The starting design is a nanobody that sits against Ala-tRNA(Pro) hydrolase from Gammaproteobacteria, using all three CDRs and part of its framework. Nothing here is measured: the structures are predictions, and each change in binding reflects how the predicting model rates that variant's interface.

Target: MEALLSRLGIAFNKVEHPPLPDCQAADRFGLARPGQRIKNLFLRDNYGRQHILLLTTPDKQVDLKALSRQSGLSRLGFASAERLERYLGVAPGAVSLLALAQAPQGTVALWIDEALWQGQDFQCHPLVSHQTLVIPKTGVERFCDHLGIIPKVLAVPSR

Starting nanobody: QVQLVESGGGLVQAGGSLRLSCAASGITVSASNMAWYRQDPGKQRALVARILSSGSAFYDDSVKGRFTISRDNAKNTVHLQMNSLKPEDTAVYYCNAFDLETLEKYWGQGTQVTVSS

The two are predicted to dock like this:
């Protein structure tokens, strides 16, 4: 995890915590962890030709129909586990912004909920560890620039 | 220093088989996502098969049932068994490694597979 981020000059902090079984357990533990938590949703259009990693706030219930209309795309749906593994190379429970590093160029779009983007630091999970990386907004921007991805920041409708 | 060295390509008649091998050094195959890509002249590389560090394997629809990706952790190698080959399988095949810890991608030199009718 650190090798690429360090090469790009991205400042980040590692936050150690005890192994926690899920995000709900982490919330009940009451840890004051810096940065915004991210919910990752992997979407596809109706034809399966376009794939989107959507980053939103953990408690938002995304209205996919409204999102589709707002964005002028065909009806959006959740991509299958097979598509997630094909394009991002991770299992469904292991989705992270950092998995974009594996995606073939031009195959996965990044959409960021503006409600999430109000934060300045973001909690990202490494692909192979229980640590949390706190990455500043400028670091996320440099990561995207390295990958040739222009994030689309938008108002993500909720149900 | 990571190196991926492909072998096993060549000329084969339609309906035949080939076994591609990728010998890796400087990276642990079992701790990485390993893949085979193909490249047709004038086109971008396309995913053919991937084996995740977990052992789960994924295939492009055009090769399902004909190709099998596997790894030998003791020899730190990845293989692509290519059966029932068709002329449209003709391409340069590349081994690819993605290190899940460092987020770095690595490519081999490529090996030519040519399937004659």
């Amino acid at each position: 995890m650190e090798a690429l981020l360090s090469r790009l000059g991205i400042a980040f902090n590692k936050v150690e915590h005890p192994p926690l079984p899920d995000c709900q357990a982490a919330d009940r533990f009451g840890l004051a962890r810096p940065g915004q938590r991210i919910k990752n949703l992997f979407l596809r259009d109706n034809y399966g030709r376009q794939h989107i990693l959507l980053l939103t706030t953990p408690d938002k219930q995304v209205d996919l129909k409204a999102l589709s209309r707002q964005s002028g795309l065909s009806r959006l749906g959740f991509a299958s586990a097979e598509r997630l593994e094909r394009y991002l190379g991770v299992a469904p429970g292991a989705v992270s912004l950092l998995a974009l590093a594996q995606a073939p160029q031009g195959t996965v779009a990044l959409w960021i909920d503006e409600a999430l983007w109000q934060g300045q630091d973001f909690q990202c999970h490494p692909l192979v560890s229980h640590q949390t990386l706190v990455i500043p907004k400028t670091g996320v921007e440099r990561f995207c620039d390295h990958l040739g991805i222009i994030p689309k920041v938008l108002a993500v409708p909720s149900r | 220093q990571v190196q991926l060295v492909e072998s096993g390509g060549g000329l084969v008649q339609a309906g035949g088989s080939l076994r591609l091998s990728c010998a890796a050094s400087g990276i642990t195959v079992s701790a990485s996502n390993m893949a085979w890509y193909r490249q047709d002249p004038g086109k971008q590389r396309a995913l053919v098969a991937r084996i995740l560090s977990s052992g789960s394997a994924f295939y492009d629809d055009s090769v399902k049932g004909r190709f099998t990706i596997s790894r030998d952790n003791a020899k730190n190698t990845v293989h692509l068994q290519m059966n029932s080959l068709k002329p449209e399988d003709t391409a340069v095949y590349y081994c690819n490694a993605f290190d899940l810890e460092t987020l770095e991608k690595y490519w081999g030199q490529g090996t030519q597979v040519t399937v004659s009718s």

Numbering runs sequentially along each chain, without an antibody scheme. In CDR3, Phe98, Leu100 and Leu103 cover a largely hydrophobic patch that includes target Leu4, Leu98, Ala101, Leu127 and Val128. CDR2 lies against the target helix carrying Glu82, Glu85 and Arg86, while CDR1 Asn33 hydrogen-bonds to target Gly89 and Gln102. Each candidate is built on and compared with the best design so far, called the reference.

## Candidate 1: T102L, L103W, K105I

All three edits fall in CDR3. Thr102 touches target Ala3 and shares a backbone hydrogen bond with Leu4, Leu103 rests on target Leu4, Leu98 and Leu127, and Lys105 bonds to the target backbone at Gln102 and Ala103. Predicted binding is sharply reduced, and no reliable pose emerges. Tryptophan may be too bulky for the patch, though the edits cannot be separated.

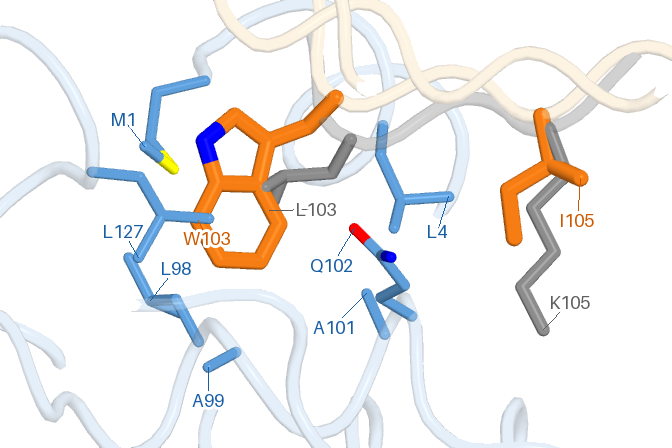
L103W and K105I overlaid on the earlier pose, with old side chains gray, new ones orange and target residues, including Leu4, Leu98, Gln102 and Leu127, blue. In every panel, a dashed line is a polar contact in that particular model; the text counts only contacts that most of the models share.

## Candidate 2: F98M

Methionine replaces the CDR3 ring that lies against target Ala101, Gln102 and Leu127. The candidate scores below the reference. Met98 keeps only target Gln102, and binder Leu100 loses its hold on target Leu127 and Val128. The broad, rigid ring probably both covers the surface and supports the loop in a way a flexible chain cannot.

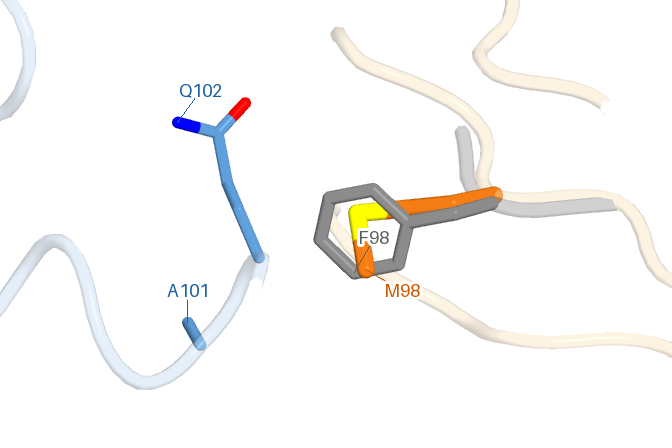
F98M beside target Ala101 and Gln102, with the old binder overlaid on the new pose.

## Candidate 3: L52F, L103F, E104Q

CDR2 Leu52 contacts target Glu85 and Gly89. In CDR3, Leu103 sits among the target leucines and Glu104 forms a salt bridge with target Arg7. The modelled interaction gets weaker. Phe52 retains only target Gly89, Phe103 trades target Leu4 for Met1, Ala101 and Pro126, and Gln104 merely grazes the surface. The lost charge pair is a plausible cause, but either ring could contribute.

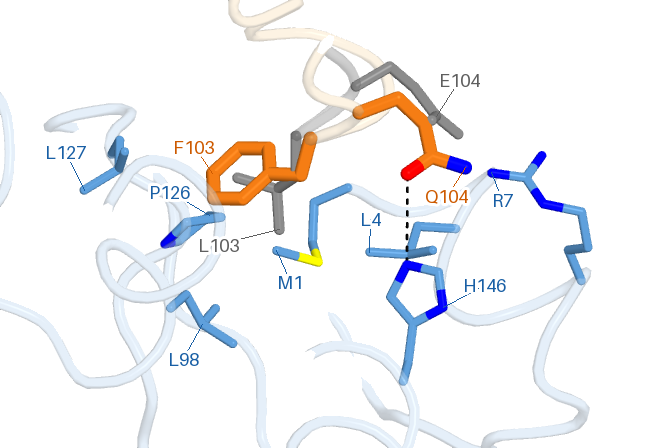
L103F and E104Q near target Met1, Leu4, Arg7, Leu98 and Leu127.

## Candidate 4: F58Q, F98H, K105G

CDR2 Phe58 leans on target Glu82 and Glu85, while Phe98 and Lys105 in CDR3 both meet target Gln102. The combination is predicted to be very damaging, and the nanobody cannot be placed with confidence. Replacing two phenylalanines with polar residues probably costs packing, and glycine may loosen CDR3.

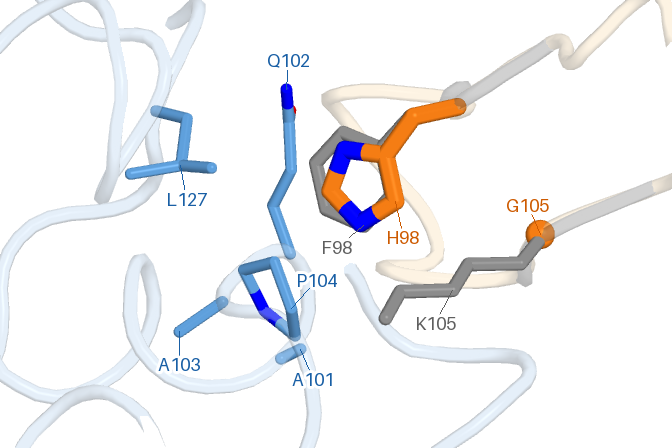
F98H and K105G overlaid on the earlier pose near target Ala101, Gln102, Ala103 and Leu127.

## Candidate 5: E101S

This edit shortens a CDR3 glutamate that rests against target Val128. Predicted binding is essentially unchanged, and the reference stays. Ser101 instead makes backbone-to-backbone hydrogen bonds with target Met1 and Glu2. These may offset the lost packing, and the negative charge appears dispensable.

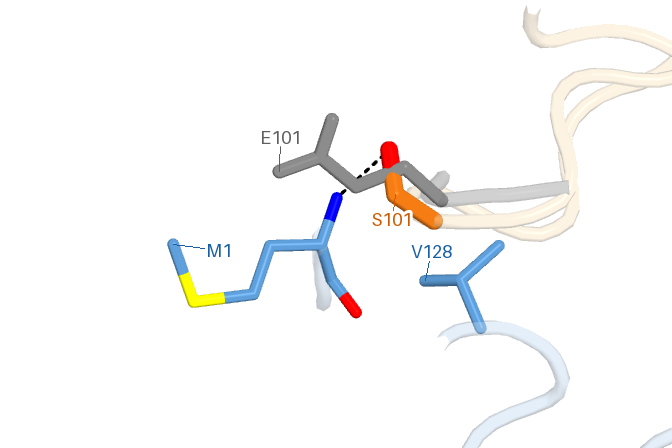
E101S with target Met1 and Val128.

## Candidate 6: L52Q, F58I, F98L

Leu52 and Phe58 in CDR2 both touch target Glu85, and binder Phe98 spans target Ala101, Gln102 and Leu127. This candidate scores far below the reference and yields no trustworthy pose. Given the methionine result, losing the ring at 98 is a reasonable suspect, although the CDR2 edits may matter too.

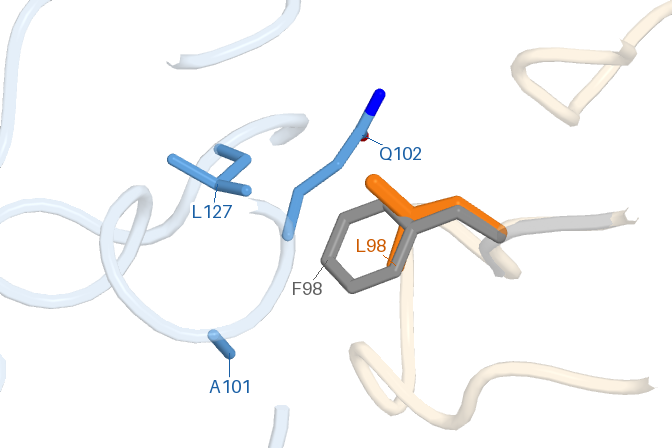
F98L overlaid on the earlier pose beside target Ala101, Gln102 and Leu127.

## Candidate 7: F98G, T102S, L103T

Three CDR3 side chains shrink: Phe98 and Leu103 on the hydrophobic patch, and Thr102 against target Ala3. The modelled interaction becomes much weaker, leaving the placement uncertain. Together the edits remove much of the loop's nonpolar surface, which likely leaves too little to bury against the target.

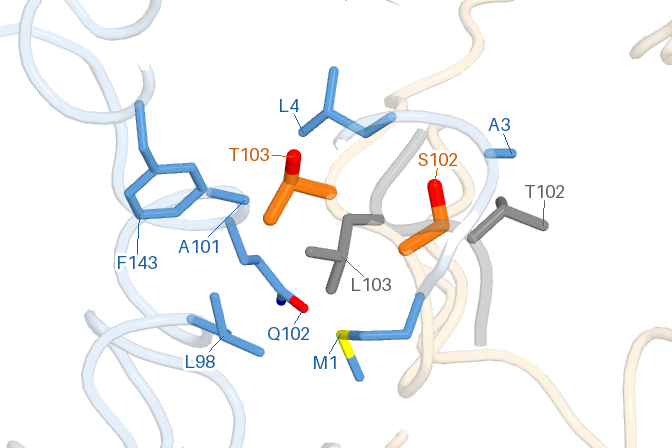
L103T and T102S overlaid on the earlier pose near target Met1, Ala3, Leu4 and Leu98.

## Candidate 8: T28I, Y59M, T102A

CDR1 Thr28 has no consistent target contact, CDR2 Tyr59 only brushes target Glu82 and Arg86, and CDR3 Thr102 lies along target Ala3 and Leu4. Predicted binding is improved, and all three edits enter the reference.

The backbone of Ala102 now bonds to those of target Met1, Ala3 and Leu4. Binder Leu103 also reaches target Leu5, and binder Ser56 gains a hydrogen bond to target Glu85. Neither Ile28 nor Met59 engages the target steadily, so a closer fit of CDR3 to the target's N-terminus is one possible explanation, but no edit is isolated.

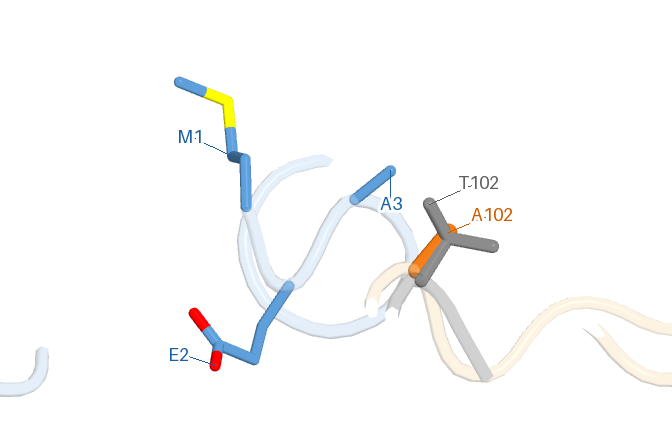
T102A beside target Met1, Glu2 and Ala3.

## Candidate 9: N33L, F98Q, E104M

Asn33 in CDR1 hydrogen-bonds to target Gln102 and the Gly89 backbone. In CDR3, Phe98 covers its part of the patch and Glu104 pairs with target Arg7. The set is predicted to be damaging. The nanobody adopts a different pose in which none of the new residues holds a steady contact, perhaps because hydrogen bonds, aromatic packing and a salt bridge all disappear at once.

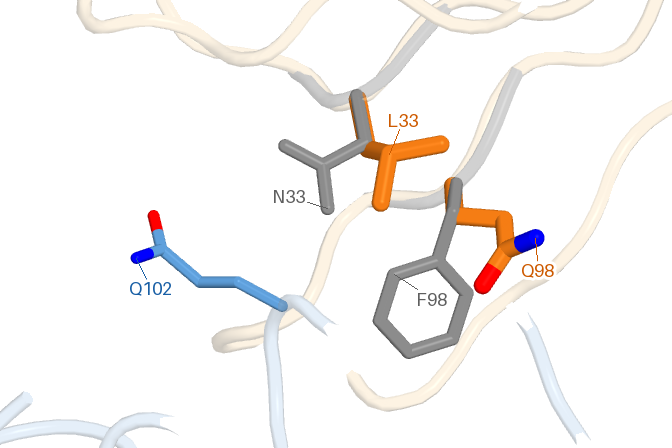
F98Q and N33L near target Gln102, with the old binder overlaid on the new pose.

## Candidate 10: L103S

In the reference, CDR3 Leu103 contacts target Glu2, Leu4, Leu5, Leu98 and Leu127. With serine there, predicted binding is reduced. Ser103 touches target Met1 and Leu4 and bonds to the Met1 backbone, but misses the other leucines. That hydrogen bond apparently cannot repay the lost hydrophobic burial.

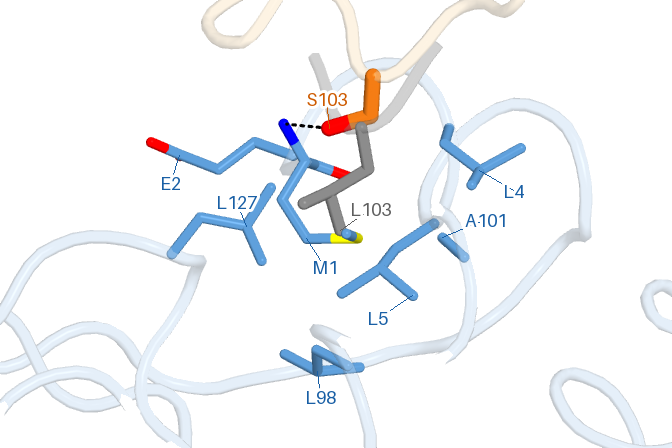
L103S among target Met1, Leu4, Leu5, Leu98 and Leu127.

## Candidate 11: M59Y

CDR2 Met59, which has no stable target contact, reverts to tyrosine. The edit is predicted to be tolerated, with no clear gain, so the reference keeps methionine. Tyr59 makes no lasting contact either, and the bond from binder Ser56 to target Glu85 vanishes at no evident cost. This suggests that the gain in candidate 8 comes from T28I, T102A or both.

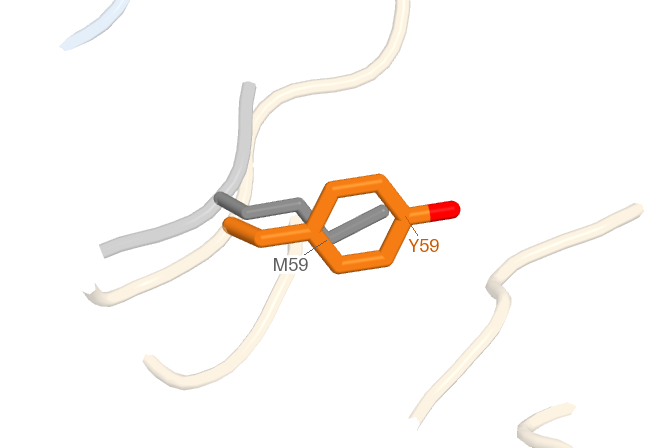
M59Y, with no target residue near enough to draw.

## Candidate 12: S56K

Lysine replaces the CDR2 serine that hydrogen-bonds to target Glu85. The modelled interaction gets far weaker. Lys56 does form a salt bridge with that glutamate, but the pose shifts and binder Asn33 loses its bonds to target Gly89 and Gln102. Accommodating the long side chain seems to cost more across the interface than the charge pair returns.

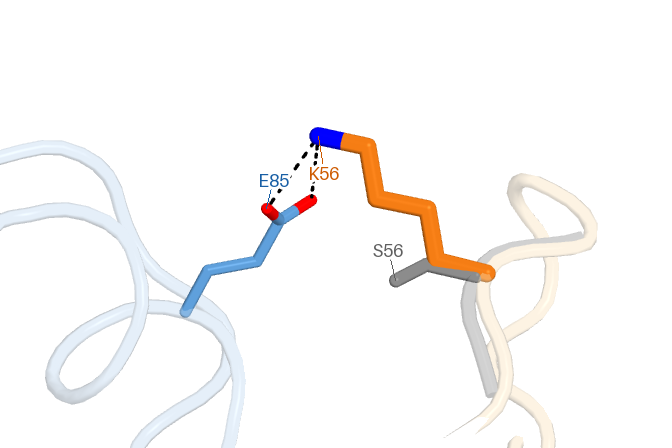
S56K beside target Glu85, with the old binder overlaid on the new pose.

## Candidate 13: L103N

Binder Leu103, nestled against target Leu4, Leu5, Leu98 and Leu127, becomes the similarly sized asparagine. Predicted binding is greatly reduced, with no dependable pose. Burying an amide among leucines is probably costly because it gives up water without finding good partners. The smaller serine may be easier to accommodate.

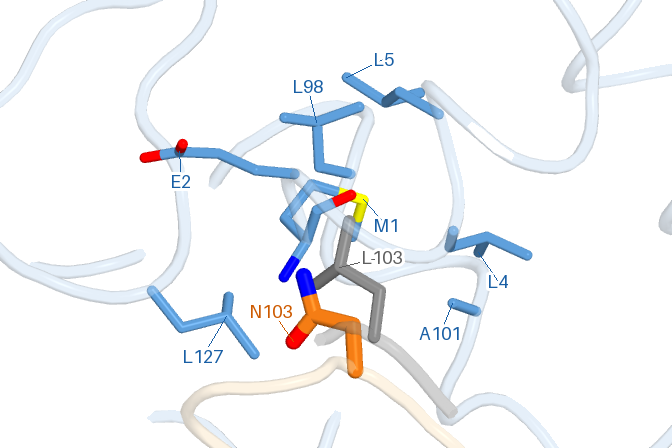
L103N with target Leu4, Leu5, Leu98 and Leu127.

## Candidate 14: A57G, F58A, A102T

In CDR2, Ala57 skims target Glu85 and Phe58 now rests on target Glu82 and Arg86. CDR3 Ala102 bonds through its backbone to the target's N-terminus. The candidate scores above the reference and replaces it.

Gly57 remains peripheral, while Ala58 fits against target Glu82, Glu85 and Arg86. The restored Thr102 touches target Ala3 and keeps the backbone bonds to Ala3 and Leu4, though not Met1. Elsewhere, binder Leu47, Arg50 and Leu52 gain contacts with target Pro104, Gln102 and Val90, respectively. A slimmer CDR2 may let this face settle better against the helix, though the credit belongs to the three edits jointly.

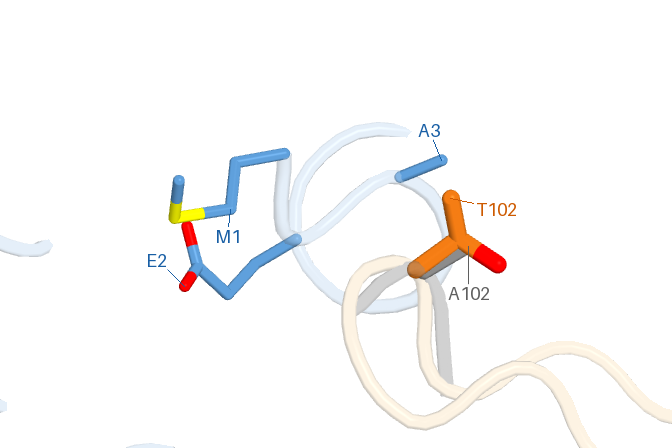
A102T beside target Met1, Glu2 and Ala3.

## Candidate 15: M59Y

Met59, now lightly touching target Glu82 and Arg86, again reverts to tyrosine. The edit is predicted to be advantageous and is carried forward. Tyr59 hydrogen-bonds to both target residues through its own backbone, so the ring may help indirectly by steadying the strand. The same edit is neutral in candidate 11, which suggests that it depends on its surroundings, plausibly the trimmed neighbours at 57 and 58.

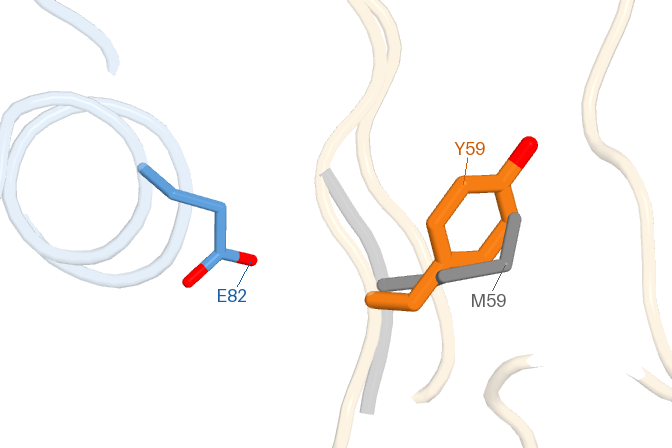
M59Y beside target Glu82.

## Candidate 16: R50E

This edit reverses the charge of CDR2 Arg50, which bonds to the target backbone at Glu85, Arg86 and Gln102. The result scores far below the reference, and no convincing complex is found. Arginine can donate hydrogen bonds to several backbone carbonyls at once. Glutamate cannot, and would likely be repelled by those oxygens.

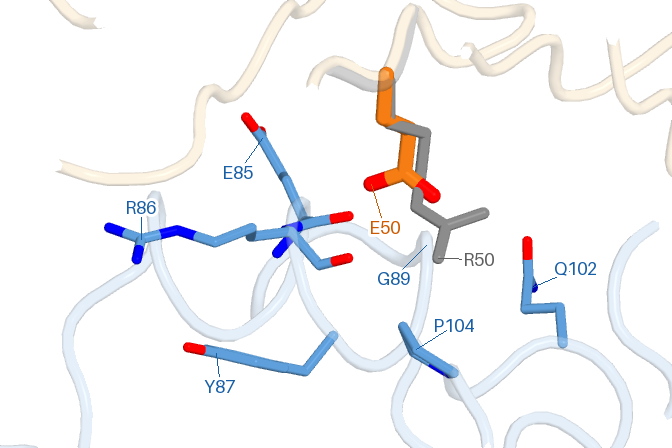
R50E overlaid on the earlier pose near target Glu85, Arg86, Gly89 and Gln102.

## Candidate 17: N33S, E101I, E104T

CDR1 Asn33 links target Gly89 and Gln102. In CDR3, Glu101 lies on target Met1 and Val128, and Glu104 holds target Leu4 and Arg7. Predicted binding is strongly reduced. Ser33 keeps only the bond to target Gln102, while Ile101 and Thr104 hardly reach the target. Since position 101 tolerates serine, the lost salt bridge and Gly89 bond are likelier causes, though isoleucine may bring its own penalty.

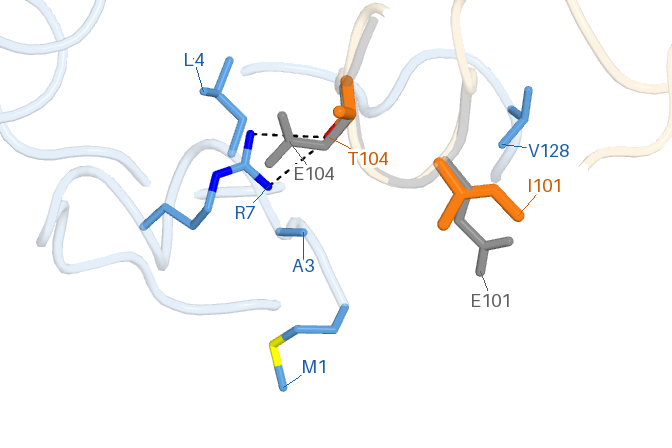
E101I and E104T near target Met1, Leu4, Arg7 and Val128.

## The resulting design

The best design overall is candidate 15: QVQLVESGGGLVQAGGSLRLSCAASGIIVSASNMAWYRQDPGKQRALVARILSSGSGAYDDSVKGRFTISRDNAKNTVHLQMNSLKPEDTAVYYCNAFDLETLEKYWGQGTQVTVSS

It scores far above the starting nanobody, with a confidently predicted interface. Because positions 59 and 102 return to their original residues, its net edits are just T28I, A57G and F58A.

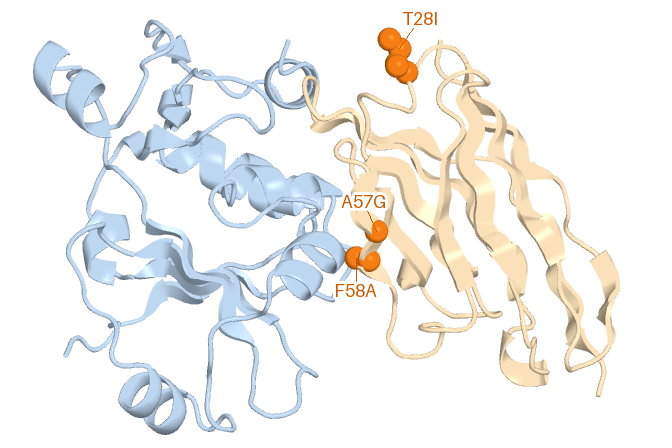
The final complex, with the target pale blue, the binder pale orange and side chains that differ from the start as orange spheres.

## What this target wants

The predictions favor a CDR3 that covers the hydrophobic patch, with leucine at 103 against target Leu4, Leu5, Leu98 and Leu127, and phenylalanine at 98 across target Ala101, Gln102 and Leu127. They also favor arginine at binder position 50 as a donor to the target backbone. Single edits support all three choices. Binder Asn33, Leu52 and Glu104, the partner of target Arg7, look worth keeping, although that evidence comes from combined edits.

Beside the target's Glu82 to Arg86 helix, the favored arrangement is small residues at binder positions 56 to 58 followed by tyrosine at 59. There is more freedom at binder position 101, which accepts glutamate or serine, and at 102, where threonine and alanine both preserve backbone bonding. The predictions argue against polar residues at 103, loss of the phenyl ring at 98, an acid at 50, and lysine at 56, even though it offers a salt bridge.